Researcher: Which surface of the target does this nanobody cover? The target is a DNA-binding protein from Gemmatimonadota, possibly just one domain of it.

Target sequence: MTKTDATHPNADAFPLVGGQALRALAHAGIRSLSELSLWTEHDLSQLHGIGPKALRLLKESLANVGRHLRLPS

Starting nanobody: QVQLQESGGGLVEAGGSLRLSCLGSGLRGPDSPVGWFRQAPGKEREFVASIVLSSGSTNYADSVKGRFTISRDNAKNTVYLQMSSLKPEDTAVYYCAGIDPRFRLVWGQGTQVTVSS

Predicted starting complex, target first:
Amino acid sequence: MTKTDATHPNADAFPLVGGQALRALAHAGIRSLSELSLWTEHDLSQLHGIGPKALRLLKESLANVGRHLRLPS
Amino acid sequence: QVQLQESGGGLVEAGGSLRLSCLGSGLRGPDSPVGWFRQAPGKEREFVASIVLSSGSTNYADSVKGRFTISRDNAKNTVYLQMSSLKPEDTAVYYCAGIDPRFRLVWGQGTQVTVSS
Repeated sequence: MTKTDATHPNADAFPLVGGQALRALAHAGIRSLSELSLWTEHDLSQLHGIGPKALRLLKESLANVGRHLRLPS
Repeated sequence: QVQLQESGGGLVEAGGSLRLSCLGSGLRGPDSPVGWFRQAPGKEREFVASIVLSSGSTNYADSVKGRFTISRDNAKNTVYLQMSSLKPEDTAVYYCAGIDPRFRLVWGQGTQVTVSS
């Protein structure tokens, strides 16, 4: 049997959030989904270019891999 | 200017314990987080744990829950990662990270943790 080494999804890749949001993430030095776990939803919303749609997509992508943004205290 | 310096890495046998330290200064403010990430050979850097300096609120990756504890000593400007029940898959360079006053993610130089079987 040849076990095909299927392309595993890059669990750390950003979803399609749009160019403005990607530039905001890059400007903040955030290169991957796992790095978002340092950020609350509120703190991310402070980055200009990160709107409600981008936030929802990022949260959804994190949830799909069993992760989440930093929870507020 | 933010400065982060990790220490405490080393070689430890499986099942053992190790405490990492991150000495930090110049972070955005008391509600700023400090976190630990790790990068194993051939893998992507991954989140391990974080703490909010003012509140002490913590967050952990599922892979380390129950084994790792993050804490801080604000008087010493230091965040600790207490690692226990270590496994060979915990072998990685561990990085401290924070957020600077311009909302930019900043990193320390890293400290090597090697867990032998």

Modeller: It covers a patch of helices and loops, running from the target's His27 and Ala28 across Glu35, Leu38 and Trp39 to Arg70. CDR1 and CDR2 lie by Arg70, CDR3 reaches Trp39 and His27, and framework residues rest against Ser34, Glu35 and Ser37. Numbering is sequential along each chain, not an antibody scheme.

All structures and binding outcomes here are computed predictions, not measurements. Each round makes a swap in the nanobody and compares it with the template, the best design so far.

Researcher: What does Phe103→Arg in CDR3 do?

Modeller: It is predicted to be beneficial, and becomes the template. Phenylalanine lies against the target's Trp39. Arginine keeps that contact and extends to Gln46 and Leu47, so its long, flexible side chain probably helps by covering more surface.

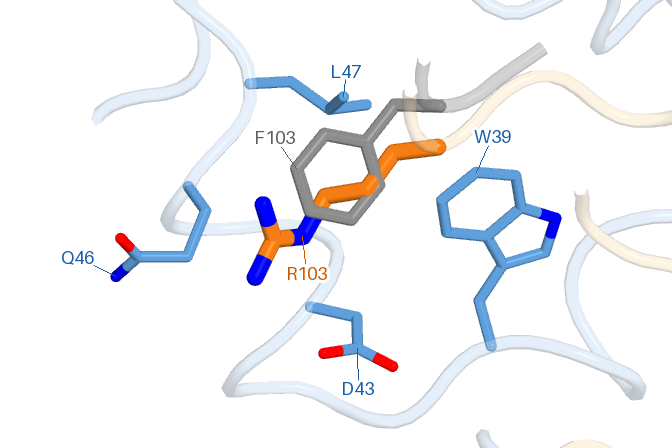
Phe103→Arg near Trp39, Asp43, Gln46 and Leu47, with the old side chain gray, the new one orange and target residues blue. Here and below, any dashes link polar atoms that lie close in one sampled model; a bond that most other predictions lack is treated as absent in the text.

Researcher: And Ser55→Asp in CDR2?

Modeller: The predicted effect is neutral, so serine stays. It has no steady contact, and aspartate only grazes the target's Ser73, apparently finding no partner for its charge.

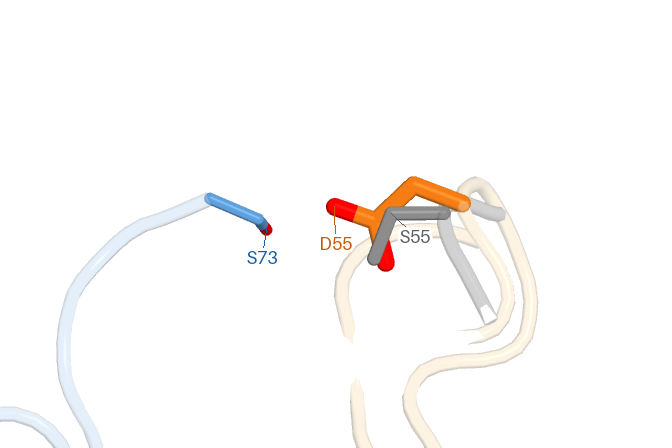
Ser55→Asp beside the target's Ser73.

Researcher: How does Asn59→Asp, also in CDR2, compare?

Modeller: It scores above the template and replaces it. Asparagine makes no lasting contact, whereas aspartate forms a salt bridge with the target's Arg67, and the nanobody's Phe47 now rests against that arginine too. The two side chains are nearly the same shape, which points to charge as the cause.

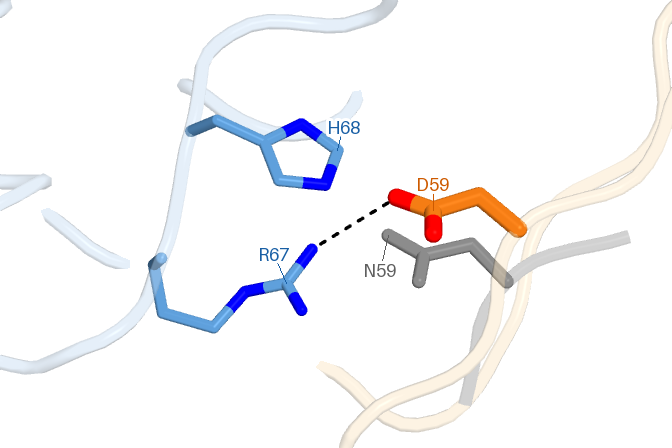
Asn59→Asp with the target's Arg67 and His68.

Researcher: What about Arg104→Phe in CDR3?

Modeller: That is predicted to be deleterious, and arginine is kept. Arginine hydrogen-bonds to the target's His27 and touches Ala28. Phenylalanine touches both but has no donor group, and the extra nonpolar contact seems not to repay the lost bond.

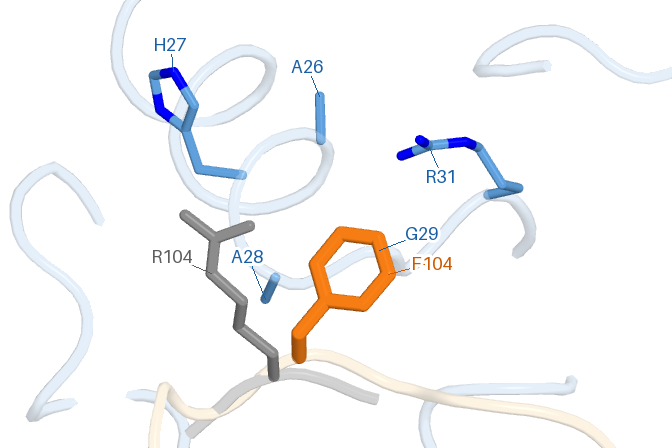
Arg104→Phe with target residues Ala26, His27, Ala28, Gly29 and Arg31.

Researcher: How does Arg28→His in CDR1 fare?

Modeller: It scores level with the template, which stands. Arg28 has a salt bridge to the target's Asp43, while histidine holds no steady contact. However, the nanobody's Arg103 takes over Asp43, and its Arg45 is no longer close to the like charge of the target's Arg31. These shifts may offset the loss.

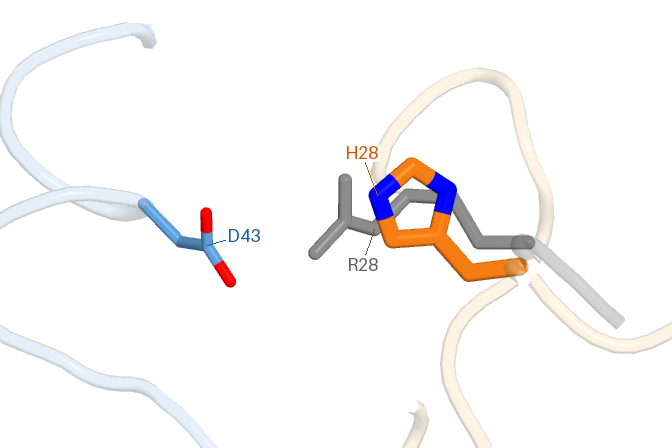
Arg28→His and the target's Asp43.

Researcher: What happens with Arg104→Ser?

Modeller: The predicted effect is negative, so the swap is dropped. Serine still touches the target's Ala28 but loses the hydrogen bond to His27. Taken with phenylalanine, this suggests the position needs both reach and a hydrogen-bond donor.

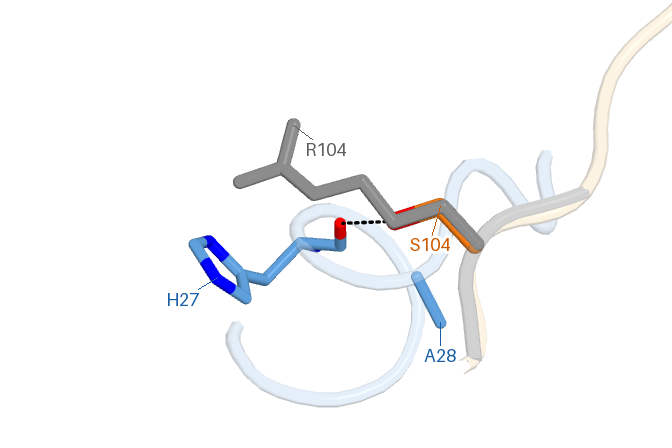
Arg104→Ser beside the target's His27 and Ala28.

Researcher: What does Pro33→Leu in CDR1 give?

Modeller: It scores far below the template and is discarded. Proline nestles against the target's Leu38 and Arg70. With leucine the complex has no reliable predicted arrangement, so there are no new contacts to interpret. Hydrophobic character alone appears insufficient.

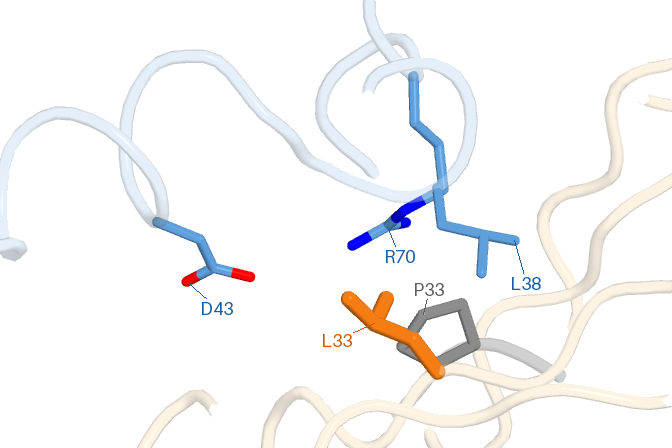
Pro33→Leu with the target's Leu38, Asp43 and Arg70.

Researcher: And Pro33→Arg?

Modeller: It is predicted to be strongly deleterious, so proline remains. Arginine forms a salt bridge with the target's Asp43 in place of proline's contacts, but the nanobody shifts. Its Asp59 and Phe47 lose the target's Arg67, and its Arg103 leaves Leu47. The new charge pair seems to come at the expense of the wider fit.

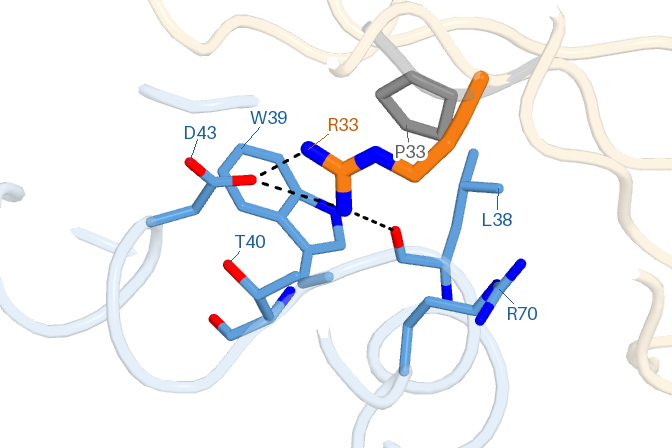
Pro33→Arg among target residues Leu38, Trp39, Thr40, Asp43 and Arg70.

Researcher: What is the result of Val52→Thr in CDR2?

Modeller: The predicted effect is positive, making this the new template. Valine simply lies against the target's Arg70. Threonine has a similar branched shape, but its hydroxyl hydrogen-bonds to that arginine. The backbone of the nanobody's Asp31 also bonds to Arg70, and its Arg103 gains a salt bridge with the target's Asp43. Better polar pairing probably explains the gain.

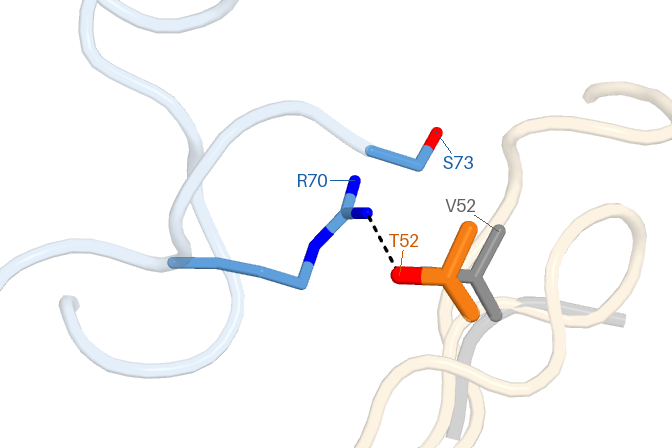
Val52→Thr with the target's Arg70 and Ser73.

Researcher: What about Ser55→Asn?

Modeller: It is predicted to be neutral and is not carried forward. Serine now brushes the target's Ser73, and asparagine does the same. As with aspartate, the position seems too peripheral to matter much.

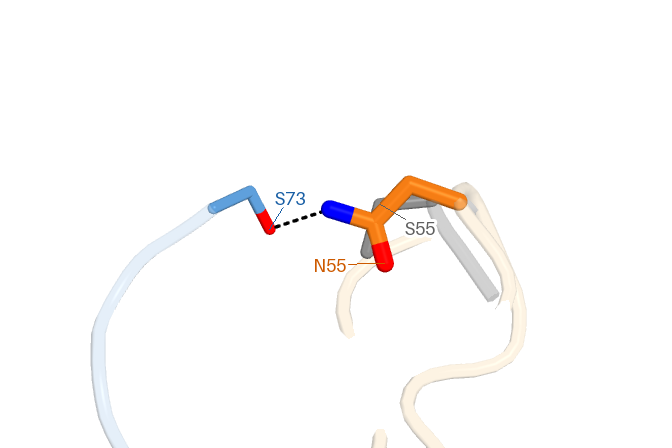
Ser55→Asn next to the target's Ser73.

Researcher: How does Ile99→Leu in CDR3 turn out?

Modeller: It scores far below the template, and isoleucine stays. Isoleucine fits against the target's Leu38 and Trp39, while leucine keeps only Trp39. The nanobody's Arg103 also loses the target's Leu47, and its Arg28 comes near the like charge of Arg70. Since these side chains are isomers, the branching pattern is the likely issue.

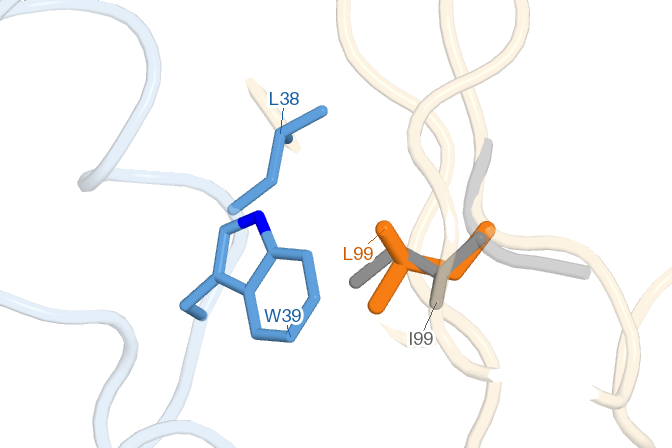
Ile99→Leu against the target's Leu38 and Trp39.

Researcher: What does Pro33→Trp do?

Modeller: The predicted effect is strongly negative, and the template is unchanged. Proline's fit against the target's Leu38 and Arg70 gives way to a complex that cannot be placed with confidence. The large indole may not fit, though that is only an inference.

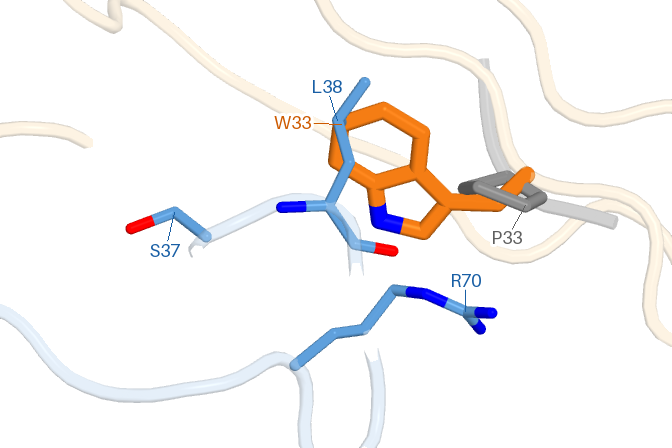
Pro33→Trp laid onto the earlier design's pose, with the target's Ser37, Leu38 and Arg70.

Researcher: And Asp31→Asn in CDR1?

Modeller: It scores about the same, so aspartate is retained. Both residues hydrogen-bond to the target's Arg70 through their backbone, which is probably why removing the side chain's charge makes little difference.

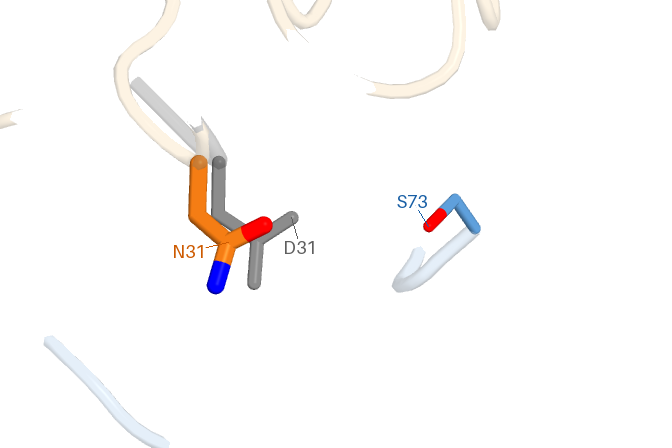
Asp31→Asn with the target's Ser73.

Researcher: Where does Thr52→Tyr land?

Modeller: It is predicted to be neutral, and threonine stays. Tyrosine gives up threonine's hydrogen bond to the target's Arg70 and lies across Arg70, Pro72 and Ser73. The nanobody's Asp31 loses its bond to Arg70 as well, but its Ser50 and the backbone of Ser57 gain bonds there, and its Glu44 touches the target's Asp12. Arg70 thus still has polar partners, which may explain the even trade.

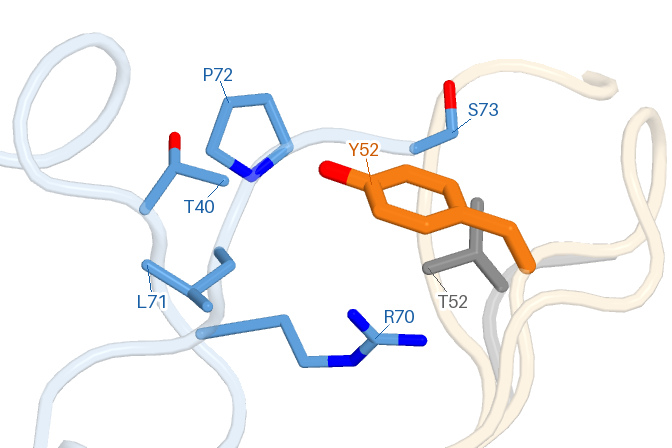
Thr52→Tyr with target residues Thr40, Arg70, Leu71, Pro72 and Ser73.

Researcher: What comes of Pro33→Gly?

Modeller: It scores far below the template and is set aside. Glycine removes the ring that meets the target's Leu38 and Arg70, and no dependable binding geometry emerges. Since both smaller and larger residues fare badly, crowding cannot be the whole story. Proline probably supplies a compact contact and a backbone restraint together.

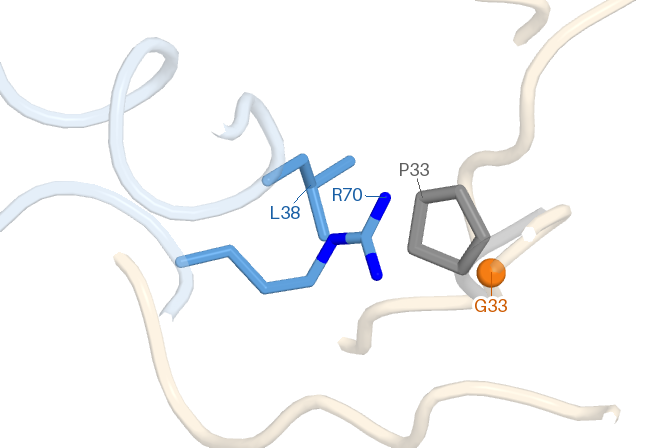
Pro33→Gly laid onto the earlier design's pose, with the target's Leu38 and Arg70.

Researcher: What about Ala97→Gln, at the base of CDR3?

Modeller: That is predicted to be strongly deleterious, so alanine is kept. Alanine only skims the target's Leu38, yet with glutamine the predicted placement becomes uncertain. The contacts do not explain this, though a longer polar side chain may lack room.

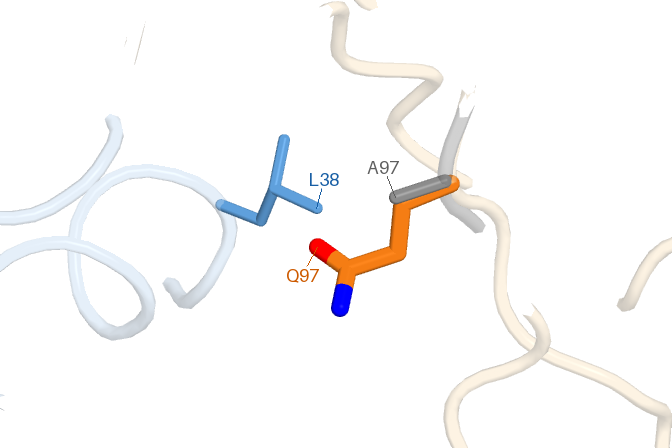
Ala97→Gln laid onto the earlier design's pose, near the target's Leu38.

Researcher: How does Asp59→Pro fare?

Modeller: The predicted effect is strongly negative, and aspartate remains. The salt bridge to the target's Arg67 disappears, and proline finds no stable contact. The nanobody's Phe47 and Tyr60 lose Arg67 too, the latter giving up a backbone hydrogen bond. Its Thr52 now touches Arg70 without bonding, and its Arg103 gains contact with Asp43. Besides removing the charge, proline may distort the neighbouring backbone.

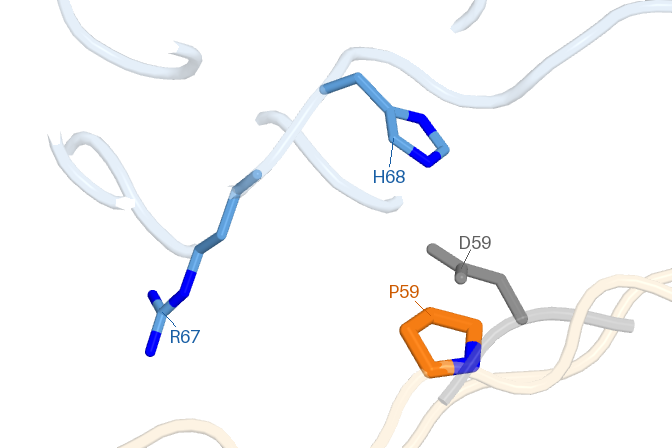
Asp59→Pro with the target's Arg67 and His68.

Researcher: And Ser50→Asn in CDR2?

Modeller: It scores on a par with the template and is not adopted. Serine lightly touches the target's Ser37, Leu38 and Arg70. Asparagine hydrogen-bonds to the Ser37 backbone and presses against Arg70. The added contacts bring no clear gain, perhaps because burying an amide costs as much as they return.

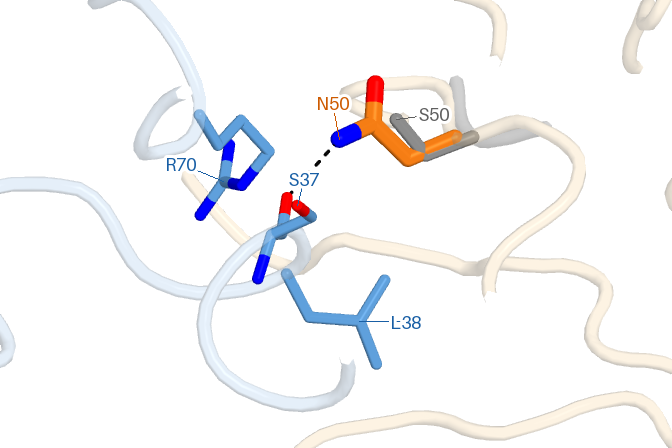
Ser50→Asn among the target's Ser37, Leu38 and Arg70.

Researcher: What does Ile99→Phe do?

Modeller: It is predicted to be strongly deleterious, so isoleucine stays. Phenylalanine still contacts the target's Leu38 and Trp39, but the nanobody's Arg103 loses Gln46 and Leu47, and its Tyr60 loses the bond to Arg67. Leucine also pulls Arg103 off Leu47, suggesting that isoleucine's shape helps seat the residues around it.

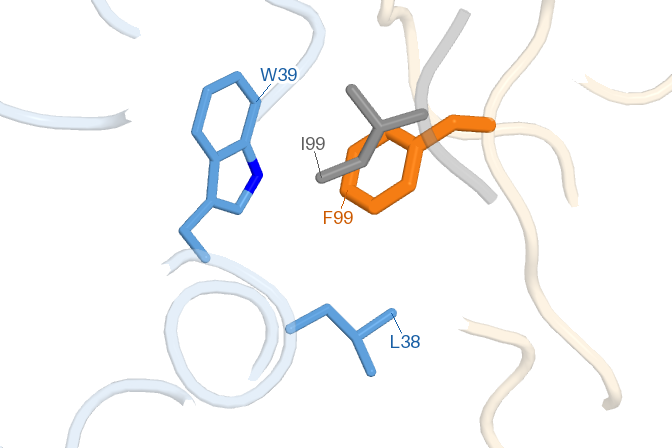
Ile99→Phe against the target's Leu38 and Trp39.

Researcher: Which design is best overall?

Modeller: The one carrying Phe103→Arg, Asn59→Asp and Val52→Thr. It scores far above the starting nanobody, and its interface is predicted with confidence.

Final sequence: QVQLQESGGGLVEAGGSLRLSCLGSGLRGPDSPVGWFRQAPGKEREFVASITLSSGSTDYADSVKGRFTISRDNAKNTVYLQMSSLKPEDTAVYYCAGIDPRRRLVWGQGTQVTVSS

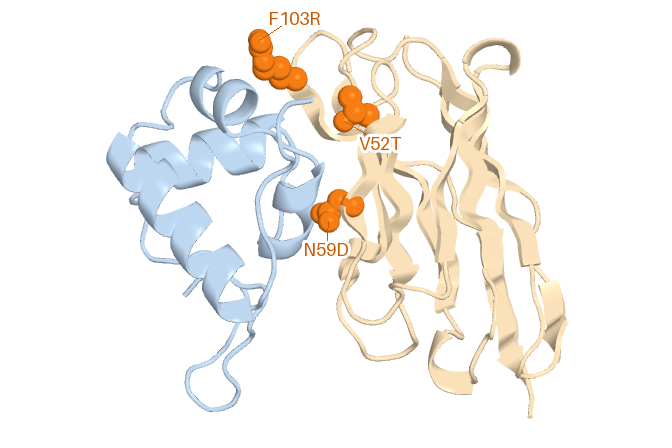
The whole final complex, with the target pale blue, the nanobody pale orange and side chains that differ from the start as orange spheres.

Researcher: So what does this target want from a binder?

Modeller: The predictions favor a closely fitted hydrophobic centre with polar partners around it. At the centre, the nanobody's Pro33 and Ile99 meet the target's Leu38, with Ile99 also on Trp39 and a small Ala97 alongside.

On one flank, the target's Arg67 favors an acidic partner, Asp59, supported by Phe47 and the Tyr60 backbone. The target's Arg70 favors hydrogen bonding, from Thr52 or from an equivalent network such as the one that accompanies tyrosine.

In CDR3, long side chains that donate hydrogen bonds are preferred. Arg103 spans the target's Trp39, Gln46 and Leu47 and pairs with Asp43, while Arg104 bonds to His27. The nanobody's Phe37, Leu105 and Trp107 cover the target's Glu35, though no swap tests them. Its positions 28, 31, 50 and 55 tolerate the changes tried without predicted gain.

The predictions argue against replacing Pro33, reshaping Ile99 even conservatively, putting a long polar residue at 97 or proline at 59, and giving up the bond from Arg104. They also disfavor a new salt bridge that comes with a shift away from established contacts.